A minibinder works its way across an Actinomycete Knr4/Smi1-like domain

Let's start with an arginine. It sits on a helix of the target, and what makes it stand out is its company: much of the nearby surface is acidic, lined with glutamates and aspartates, so a binder here has to satisfy a positive charge and several negative ones at once. The target is a Knr4/Smi1-like domain-containing protein from Actinomycetes, and the binder is a minibinder of 94 residues.

Target sequence: MSEPTGLDALRRLMPPPKDGDTTVDWAALATSWGKPFPDDFRRFMEVYGAGAVQNYLSIGRPEPKVPLDQAPRDGMVIETANAEADWETEEKSPELEGTSPVLISWGVSATADMLCWDASNDDPAKWPVVVYHRNDCLWSRYDCGMVEFLVRNFRAEWPENPLGGEFLWDVSEVTFQAQG
Starting design: MKLSEEEKEEIIEEFSVIMYVLDELIEEIKESKKAVKEEKKKYEEERKSDGGGDDPPTPPPPPPEPELDFLSFIVDALMIFKYSIIFFMWSILS

Computed backbone of the complex, before any changes:
Amino acid sequence: MSEPTGLDALRRLMPPPKDGDTTVDWAALATSWGKPFPDDFRRFMEVYGAGAVQNYLSIGRPEPKVPLDQAPRDGMVIETANAEADWETEEKSPELEGTSPVLISWGVSATADMLCWDASNDDPAKWPVVVYHRNDCLWSRYDCGMVEFLVRNFRAEWPENPLGGEFLWDVSEVTFQAQG
Amino acid sequence: MKLSEEEKEEIIEEFSVIMYVLDELIEEIKESKKAVKEEKKKYEEERKSDGGGDDPPTPPPPPPEPELDFLSFIVDALMIFKYSIIFFMWSILS
């Protein structure tokens, strides 16, 4: 569908911040979550770090999995728990009906859409993106990784915009603000 | 926009209180929505088994679909408001 590099396409659409490099102990995080993290997410963190796309979509900072009462209020642990709760109560598109994904949140939009992976596969390169569309009250699957999802969203390559706001839809110059 | 460290601390404290109250309200309404859905599911399962009974009263009917739609609307509105506040705070504190 799109160019195979993903990250190169992302860089052309969304210039990296000057000081975006984030050092992460990925082995320690993998132990904490019980899952290795996808390579595109790890490279995203090397180039961009955690931050906001168009001041609209928050990309989660890699953080250890800790009990909910010890987790940051707006981090991956809390947002994964939020996604799990909405999975239990909300509608699923046909490709997701009857499945039991292992959700891990990687982003949340200002319109409260939830962006996750289904981390069921032992190979994180095969984790699809799974999105809760707040406006439709519906979960859908996208058979791609996080970086490809972003690029295709910027290029408007889905049948319809997955997110409630149009800030990331059909855009040629995208701003990323590193988390301060 | 550049804020002093004191101004940033005051803003963080004020929004922390607002966020705490908002999170508690959201959680309360999510729990209500979950309970209504569970009661609807239980009622529908009992109706399937109630074909020959004449003794115990049927359970109360499930809440109407408009009630579930209203709770969903409220949760969604509150979640959107929460994340709008978070992004606003990020914008002025960064």
């Amino acid at each position: 569908m799109s160019e195979p590099t993903g990250l190169d396409a992302l860089r052309r659409l969304m210039p990296p911040p000057k000081d975006g490099d984030t050092t992460v102990d990925w082995a320690a995080l993998a132990t904490s979550w019980g899952k290795p993290f996808p390579d595109d997410f790890r490279r995203f963190m090397e180039v961009y770090g955690a931050g906001a796309v168009q001041n609209y979509l928050s990309i989660g900072r890699p953080e250890p999995k800790v009990p909910l009462d010890q987790a940051p209020r707006d981090g991956m642990v809390i947002e994964t728990a939020n996604a799990e709760a909405d999975w239990e109560t909300e509608e699923k598109s046909p490709e997701l009906e009857g499945t039991s994904p292992v959700l891990i949140s990687w982003g949340v939009s200002a319109t409260a859409d939830m962006l996750c992976w289904d981390a069921s596969n032992d190979d994180p390169a095969k984790w699809p993106v799974v999105v809760y569309h707040r406006n439709d009250c519906l979960w859908s699957r996208y058979d791609c990784g996080m970086v490809e999802f972003l690029v295709r969203n910027f290029r408007a390559e889905w049948p319809e915009n997955p997110l409630g706001g149009e800030f990331l839809w059909d855009v040629s110059e995208v701003t990323f603000q590193a988390q301060g | 926009m550049k804020l002093s460290e004191e101004e940033k601390e005051e803003i963080i404290e004020e929004f922390s209180v607002i966020m705490y109250v908002l999170d508690e309200l959201i959680e309360e309404i999510k729990e209500s929505k979950k309970a209504v859905k569970e009661e609807k599911k239980k009622y529908e399962e009992e109706r399937k088994s109630d074909g020959g009974g004449d003794d115990p009263p049927t359970p109360p009917p499930p809440p109407p679909e408009p009630e579930l739609d209203f709770l969903s609307f409220i949760v969604d509105a509150l979640m959107i408001f929460k994340y709008s506040i978070i992004f606003f705070m990020w914008s002025i504190l960064s």

That arginine is the target's Arg134. Around it lie a helix carrying Glu79, Asp86 and Glu88, a loop with Glu90, a second arginine at Arg73, and a less charged stretch of strand and loop that includes Asn55, Tyr56, Leu57 and Ser58. The binder meets this surface with two helices joined by a long loop. In the starting model, helix 1 brings mostly lysines and helix 2 brings mostly hydrophobic and aromatic side chains.

A word of caution: the structures and the effects I describe all come out of a prediction model, and no experiment has confirmed any of them.

Each trial changes the working design, which is simply the best one so far. If a change improves the prediction, it is carried forward; otherwise we go back.

1. The first trial is E38D, on the binder's helix 1. The modelled interaction is essentially unchanged, and the working design stays as it is. The binder's Glu38 has no steady contact with the target, and neither does the aspartate that replaces it. The mutation keeps the negative charge and shortens the side chain by one carbon, at a place where the target isn't listening.

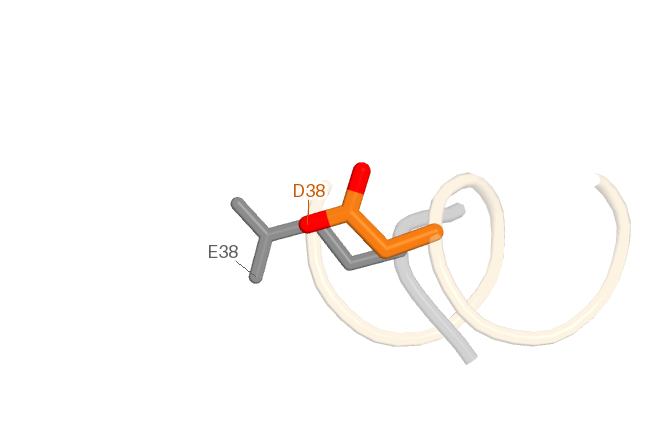
Close-up of E38D, with the old side chain gray and the new one orange; target residues are blue in these views, but none is close enough to be drawn here. Only one of the repeated predictions is pictured each time, with dashes for its possible hydrogen bonds; the text goes by what most predictions agree on, which may be fewer bonds.

2. Next comes F87N, on helix 2. This is a large predicted loss, and the mutation is dropped. In the working design, the binder's Phe87 rests against the target's Asn55, Tyr56, Leu57, Ser58 and Ala110, a broad set of neighbors for one side chain. With asparagine there, the model no longer places the interface with confidence, so its new contacts can't be read. A likely reason is that a small polar side chain can't replace the hydrophobic surface of the ring.

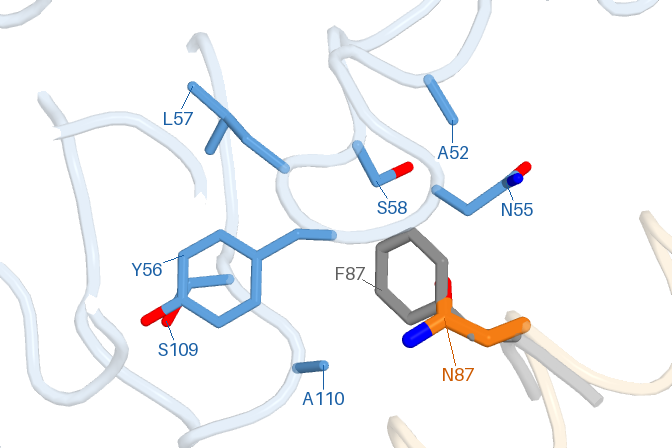
Close-up of F87N, with the target's Asn55, Tyr56, Leu57, Ser58 and Ala110 among the residues drawn.

3. Same position, different idea: F87W keeps an aromatic ring but makes it bigger. It too is predicted to diminish binding, though less drastically than asparagine, and the working design keeps its phenylalanine. Again the model gives no trustworthy placement, so we can't say which contacts tryptophan makes. Perhaps the larger ring system is simply too big for the space that Phe87 fills among Tyr56, Leu57 and Ala110 of the target.

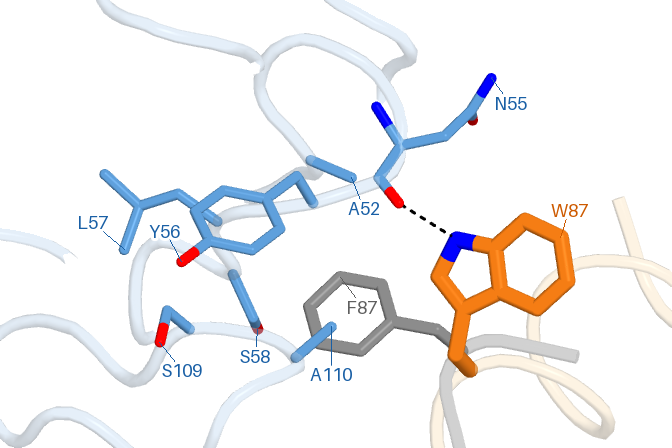
Close-up of F87W, with the target's Asn55, Tyr56, Leu57, Ser58 and Ala110 among the residues drawn.

4. Now two mutations together, D76E and M89K, both on helix 2. The modelled interaction gets stronger, and the pair goes into the working design. The binder's Asp76 had a salt bridge with the target's Arg134; Glu76 still lies against that arginine, but the salt bridge is no longer seen. At the other site, Met89 had no steady partner, while Lys89 forms a salt bridge with the target's Asp74. Nearby, the binder's Ile86 now touches Asp74, and Lys37 exchanges its contact with Thr89 for a salt bridge with Glu90. The new charge pair at Asp74 may well help, but the two mutations came together, so neither can claim the gain.

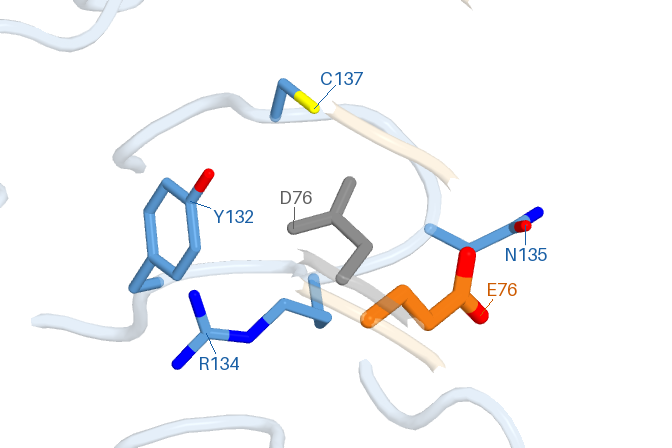
Close-up of D76E, with the target's Tyr132, Arg134, Asn135 and Cys137 drawn.

5. I80D puts a negative charge in the middle of helix 2. The predicted loss is large, and the mutation is not kept. The binder's Ile80 touches the target's Thr111 in the working design; with aspartate, the model loses confidence in the whole arrangement. The probable cause is that a charged side chain sits badly where a hydrophobic one was in contact. Arg134 is close by, yet having a positive charge in the area doesn't rescue it.

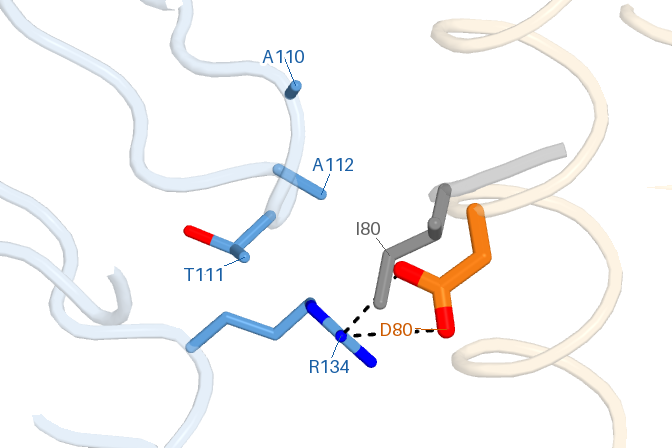
Close-up of I80D, with the target's Ala110, Thr111, Ala112 and Arg134 drawn.

6. K33Q takes us back to helix 1. It is predicted to diminish binding, so Lys33 stays. That lysine makes a salt bridge with the target's Glu90, and the glutamine has no steady contact at all. The binder's Lys34 also lets go of Thr89. The simplest reading is about charge: glutamine is polar but neutral, so it can't form a salt bridge with a glutamate.

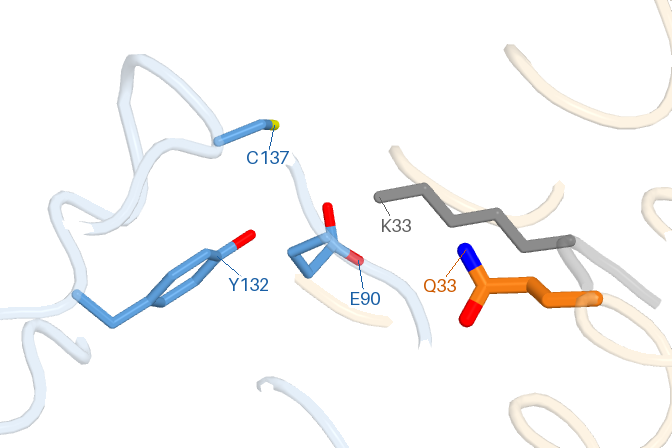
Close-up of K33Q, with the target's Glu90, Tyr132 and Cys137 drawn.

7. With M79Q, on helix 2, the prediction hardly moves, and the working design keeps its methionine. The binder's Met79 lies against the target's Arg134, and so does Gln79. Elsewhere, the binder's Trp90 picks up a contact with Gly51. The two side chains are similar in length, which may be why the arginine accepts either.

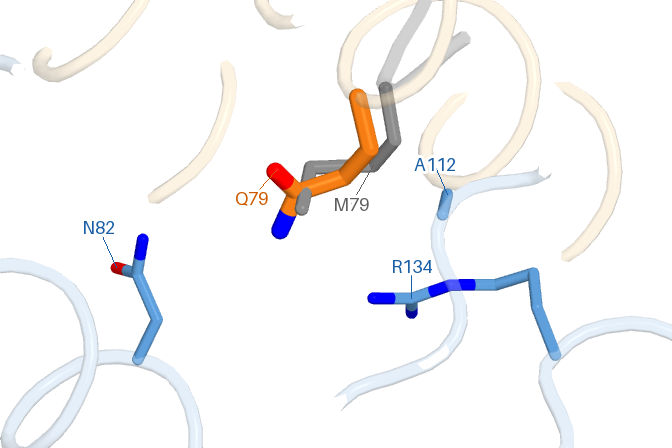
Close-up of M79Q, with the target's Asn82, Ala112 and Arg134 drawn.

8. E27F replaces a charged residue on helix 1 with an aromatic one. It brings a large predicted gain, and it joins the working design. The binder's Glu27 had no steady contact; Phe27 lies against the target's Ile78, Ala81 and Asn82. Its neighbors engage as well: Tyr20 meets Arg73, Asp23 touches Ile78, and Lys30 makes a hydrogen bond to the backbone of Asn82. One contact goes the other way, as Lys37 loses its salt bridge with Glu90. The likely reason for the gain is that a hydrophobic ring suits the surface offered by Ile78 and Ala81, where a glutamate had nothing to hold.

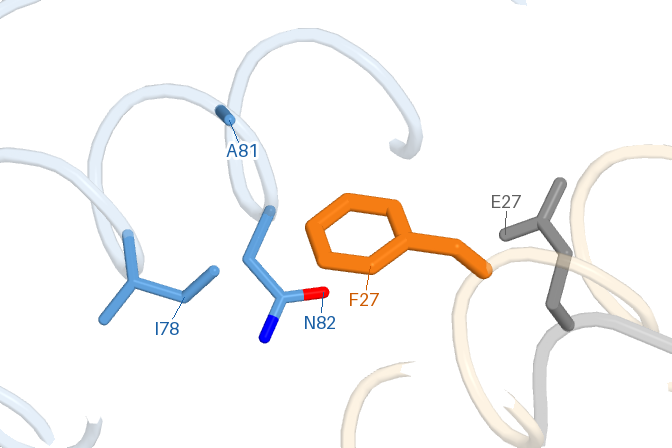
Close-up of E27F, with the target's Ile78, Ala81 and Asn82 drawn.

9. K82R, on helix 2, looks like a mild swap of one positive charge for another. Even so, the modelled interaction gets weaker, and Lys82 stays. The arginine keeps both of the lysine's contacts, a hydrogen bond to the backbone of the target's Arg73 and a salt bridge with Glu79. What disappears is nearby: Tyr20 loses Arg73, while Asp23 and Phe27 lose Ile78. Arginine's bulkier head group may be disturbing these neighbors, but its own contacts don't explain the drop.

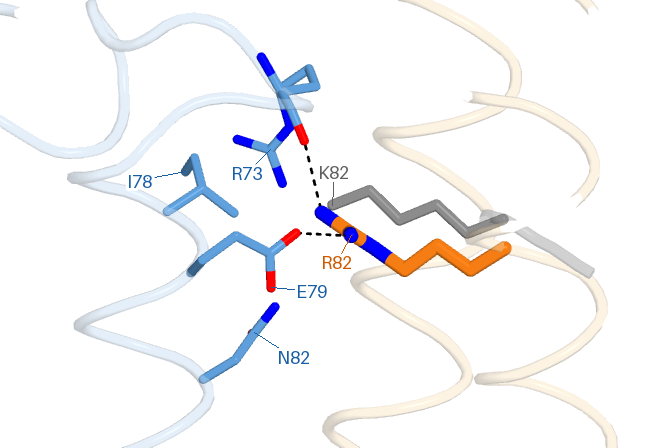
Close-up of K82R, with the target's Arg73, Ile78, Glu79 and Asn82 drawn.

10. I26L, on helix 1, changes only the shape of a hydrophobic side chain. It gives a predicted loss, and the isoleucine remains. The binder's Ile26 makes only slight contact with the target's Asn82, and Leu26 has no steady contact. Around it, Lys30 gives up its hydrogen bond to the side chain of Asn82, and Lys34 loses Thr89. Such a small direct change doesn't account for the result; the effect may come through the neighboring lysines.

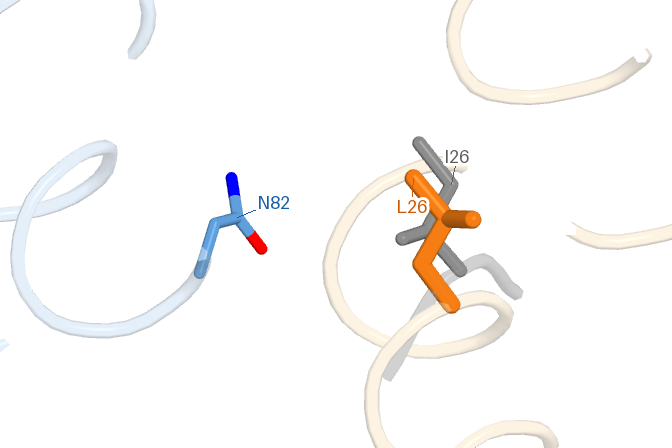
Close-up of I26L, with the target's Asn82 drawn.

11. Two mutations again, both on helix 1: S16E and K30H. Together they leave the prediction about level, and neither is carried forward. Position 16 only grazes the target's Arg73, before and after. Position 30 changes more: Lys30 has hydrogen bonds to Asn82 and a salt bridge with Asp86, whereas His30 keeps only a contact with Ala85. Meanwhile the binder's Lys33 gains a salt bridge with Asp86 and a hydrogen bond to Thr89. That may offset what position 30 gives up, though with two mutations we can't separate their effects.

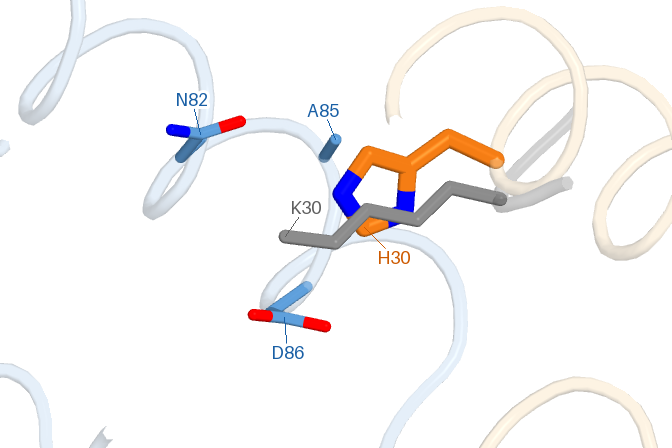
Close-up of K30H, with the target's Asn82, Ala85 and Asp86 drawn.

12. W90I trades a large aromatic residue near the end of helix 2 for a smaller aliphatic one. It is predicted to boost binding, and the working design takes it on. The binder's Trp90 touched the target's Gly51, Ala52, Ser58 and Gln179. Ile90 keeps all of these except Ser58 and adds Gln177. Ser94 also settles against Gln177, and Met19, on the other helix, reaches Asp74. The smaller side chain may let this end of the binder sit more comfortably on the surface.

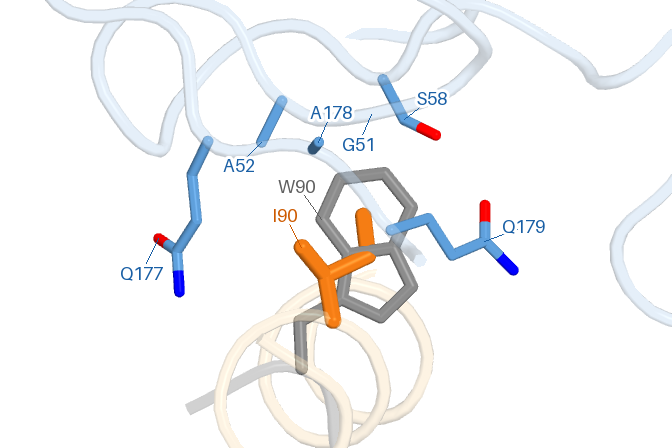
Close-up of W90I, with the target's Gly51, Ala52, Ser58, Gln177, Ala178 and Gln179 drawn.

13. Back to position 87, this time with F87G, which removes the side chain altogether. The modelled interaction weakens, and Phe87 stays once more. By now the binder's Phe87 also touches the target's Ala52, along with Asn55, Tyr56, Leu57, Ser58 and Ala110. Glycine merely grazes Ser58. Tyr83 gains a contact with Ser109, which evidently isn't enough. The inference is straightforward: without a ring, most of this hydrophobic contact has gone.

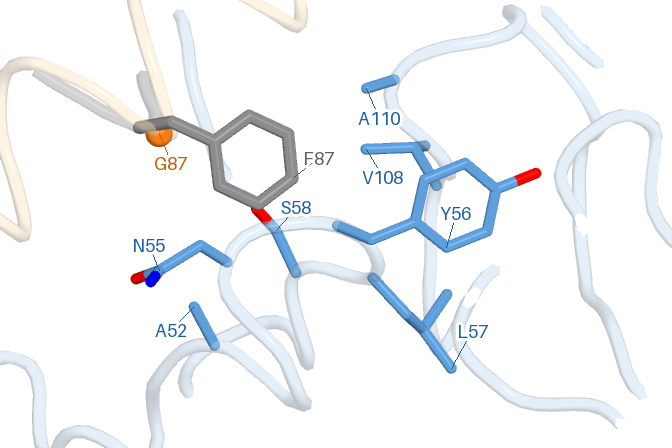
Close-up of F87G, with the target's Ala52, Asn55, Tyr56, Leu57, Ser58 and Ala110 among the residues drawn.

14. K82R returns, now paired with K89M, both on helix 2. Binding is predicted to diminish, and both lysines stay. Arg82 again keeps its bonds to the backbone of the target's Arg73 and to Glu79, but now its positive charge also lies close to that of Arg73. Met89 loses the salt bridge with Asp74 and only grazes it. As before, Phe27 and Asp23 lose Ile78, and Tyr20 loses Arg73. Losing the charge pair at Asp74 could contribute, but K82R was unfavorable by itself, so the share due to K89M remains open.

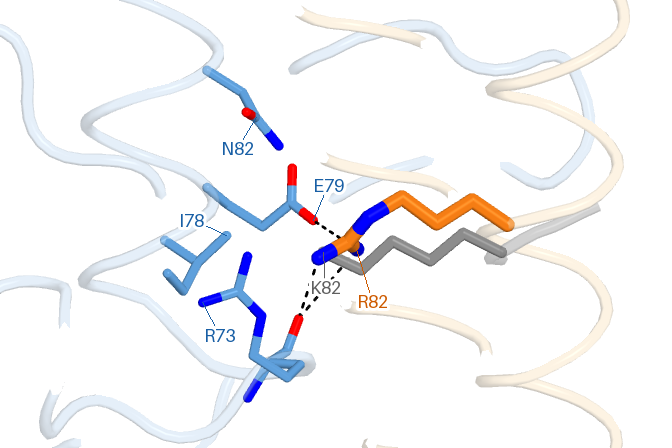
Close-up of K82R from the paired trial, with the target's Arg73, Ile78, Glu79 and Asn82 drawn.

15. S94N changes the very last residue of the binder. There is no real shift in the prediction, and the serine stays. Ser94 has a hydrogen bond to the target's Gln177 and lies against it; Asn94 keeps the touch but makes its hydrogen bond to the backbone of Ala178 instead. One polar contact replaces another, which fits a level result.

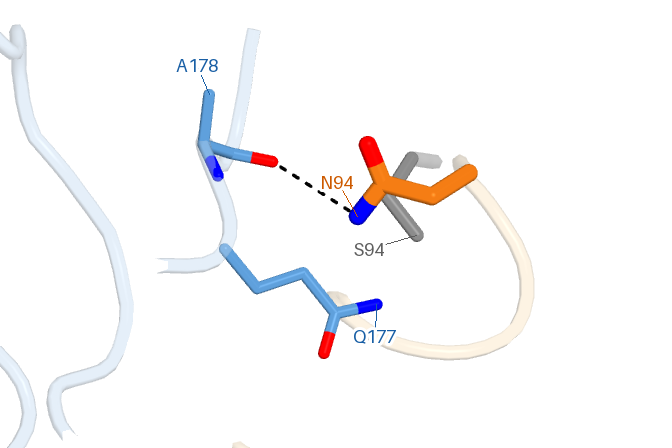
Close-up of S94N, with the target's Gln177 and Ala178 drawn.

16. K30H comes back with a new partner, S91D on helix 2. The pair comes out even with the working design, which is left alone. His30 keeps a hydrogen bond to the target's Asn82 and contacts with Ala85 and Asp86, but not the lysine's salt bridge with Asp86. Lys33 takes up that salt bridge, as it did the last time histidine was here. Position 91 just grazes Gln177 with either residue. Some contacts elsewhere are lost, including Met79 with Arg134, and Ser72 gains a hydrogen bond to Glu90. Gains and losses may roughly cancel, but the pair doesn't tell us which mutation does what.

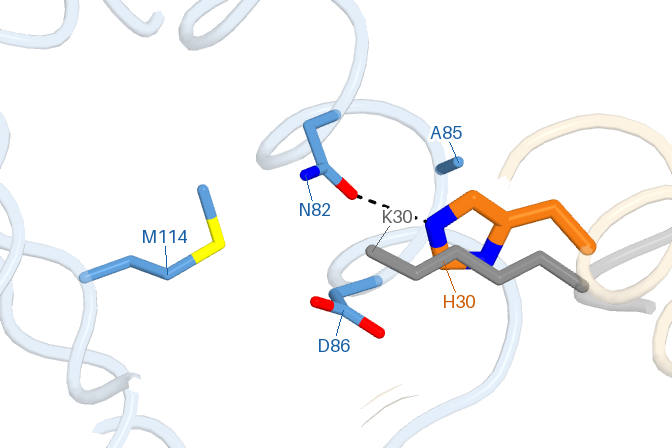
Close-up of K30H from the trial with S91D, with the target's Asn82, Ala85, Asp86 and Met114 drawn.

17. R47L removes a positive charge near the far end of helix 1. The prediction stays flat, and the arginine is retained. Neither Arg47 nor Leu47 has a steady contact with the target, so there is little here for the mutation to alter.

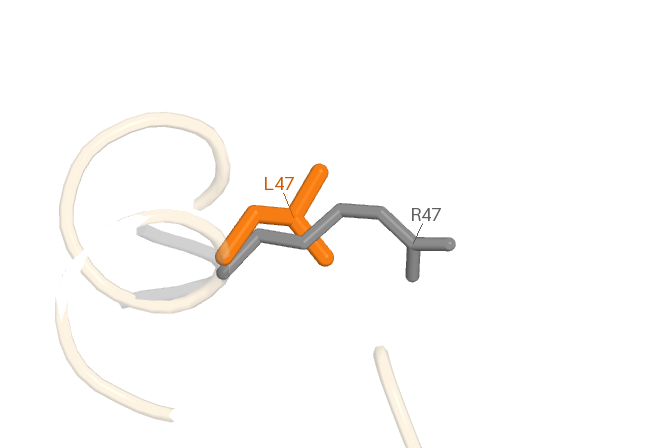
Close-up of R47L, where no target residue is close enough to be drawn.

18. P60E places a negative charge in the long loop between the helices. It makes no appreciable difference, and the proline stays. Neither residue steadily touches the target. The loop at this point seems to serve as a connection rather than as part of the interface.

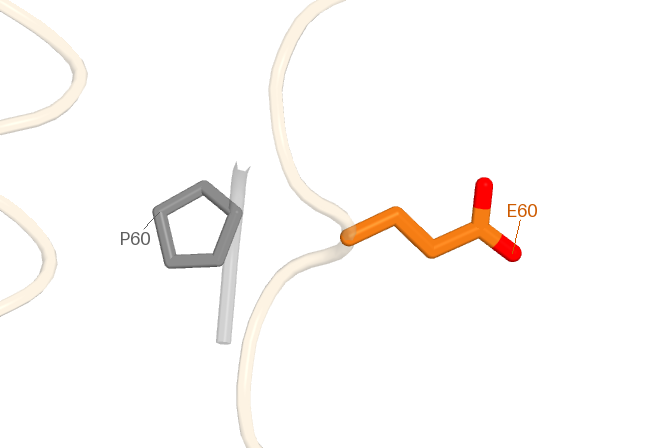
Close-up of P60E, with the old binder laid onto the new pose and no target residue close enough to be drawn.

So the best design is the one that stands after W90I. It differs from the start by D76E, M89K, E27F and W90I, and it is predicted to bind far better than the start.

Final design: MKLSEEEKEEIIEEFSVIMYVLDELIFEIKESKKAVKEEKKKYEEERKSDGGGDDPPTPPPPPPEPELDFLSFIVEALMIFKYSIIFFKISILS

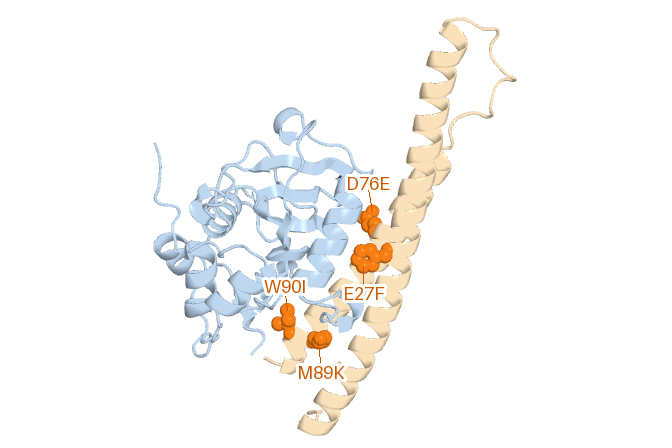
The whole final complex, with the target pale blue, the binder pale orange, and the side chains that differ from the start shown as orange spheres.

What does this target want from a binder? The predictions favor a hydrophobic core on helix 2, edged with well-placed positive charges. Position 87 wants phenylalanine: asparagine, tryptophan and glycine all do worse there, so avoid polarity, extra bulk and empty space alike. Position 80 favors isoleucine against Thr111, and aspartate is a poor choice. At position 90, isoleucine is preferred to tryptophan.

On helix 1, phenylalanine at position 27 is the clearest single gain, meeting Ile78, Ala81 and Asn82 where glutamate met nothing. Position 26 favors isoleucine over leucine, for reasons the contacts leave unclear.

For the acidic surface, keep lysine at 33, where neutral glutamine loses Glu90, and at 82, where even arginine does worse. Lysine at 89 can pair with Asp74, and glutamate at 76 can sit against Arg134, but these two arrived together and their separate worth is unknown. Positions 79 and 94 tolerate the one swap tried at each, and histidine at 30 is tolerated in both pairs tested. Positions 38, 47 and 60 lie away from the target, and changes there are expected to matter little.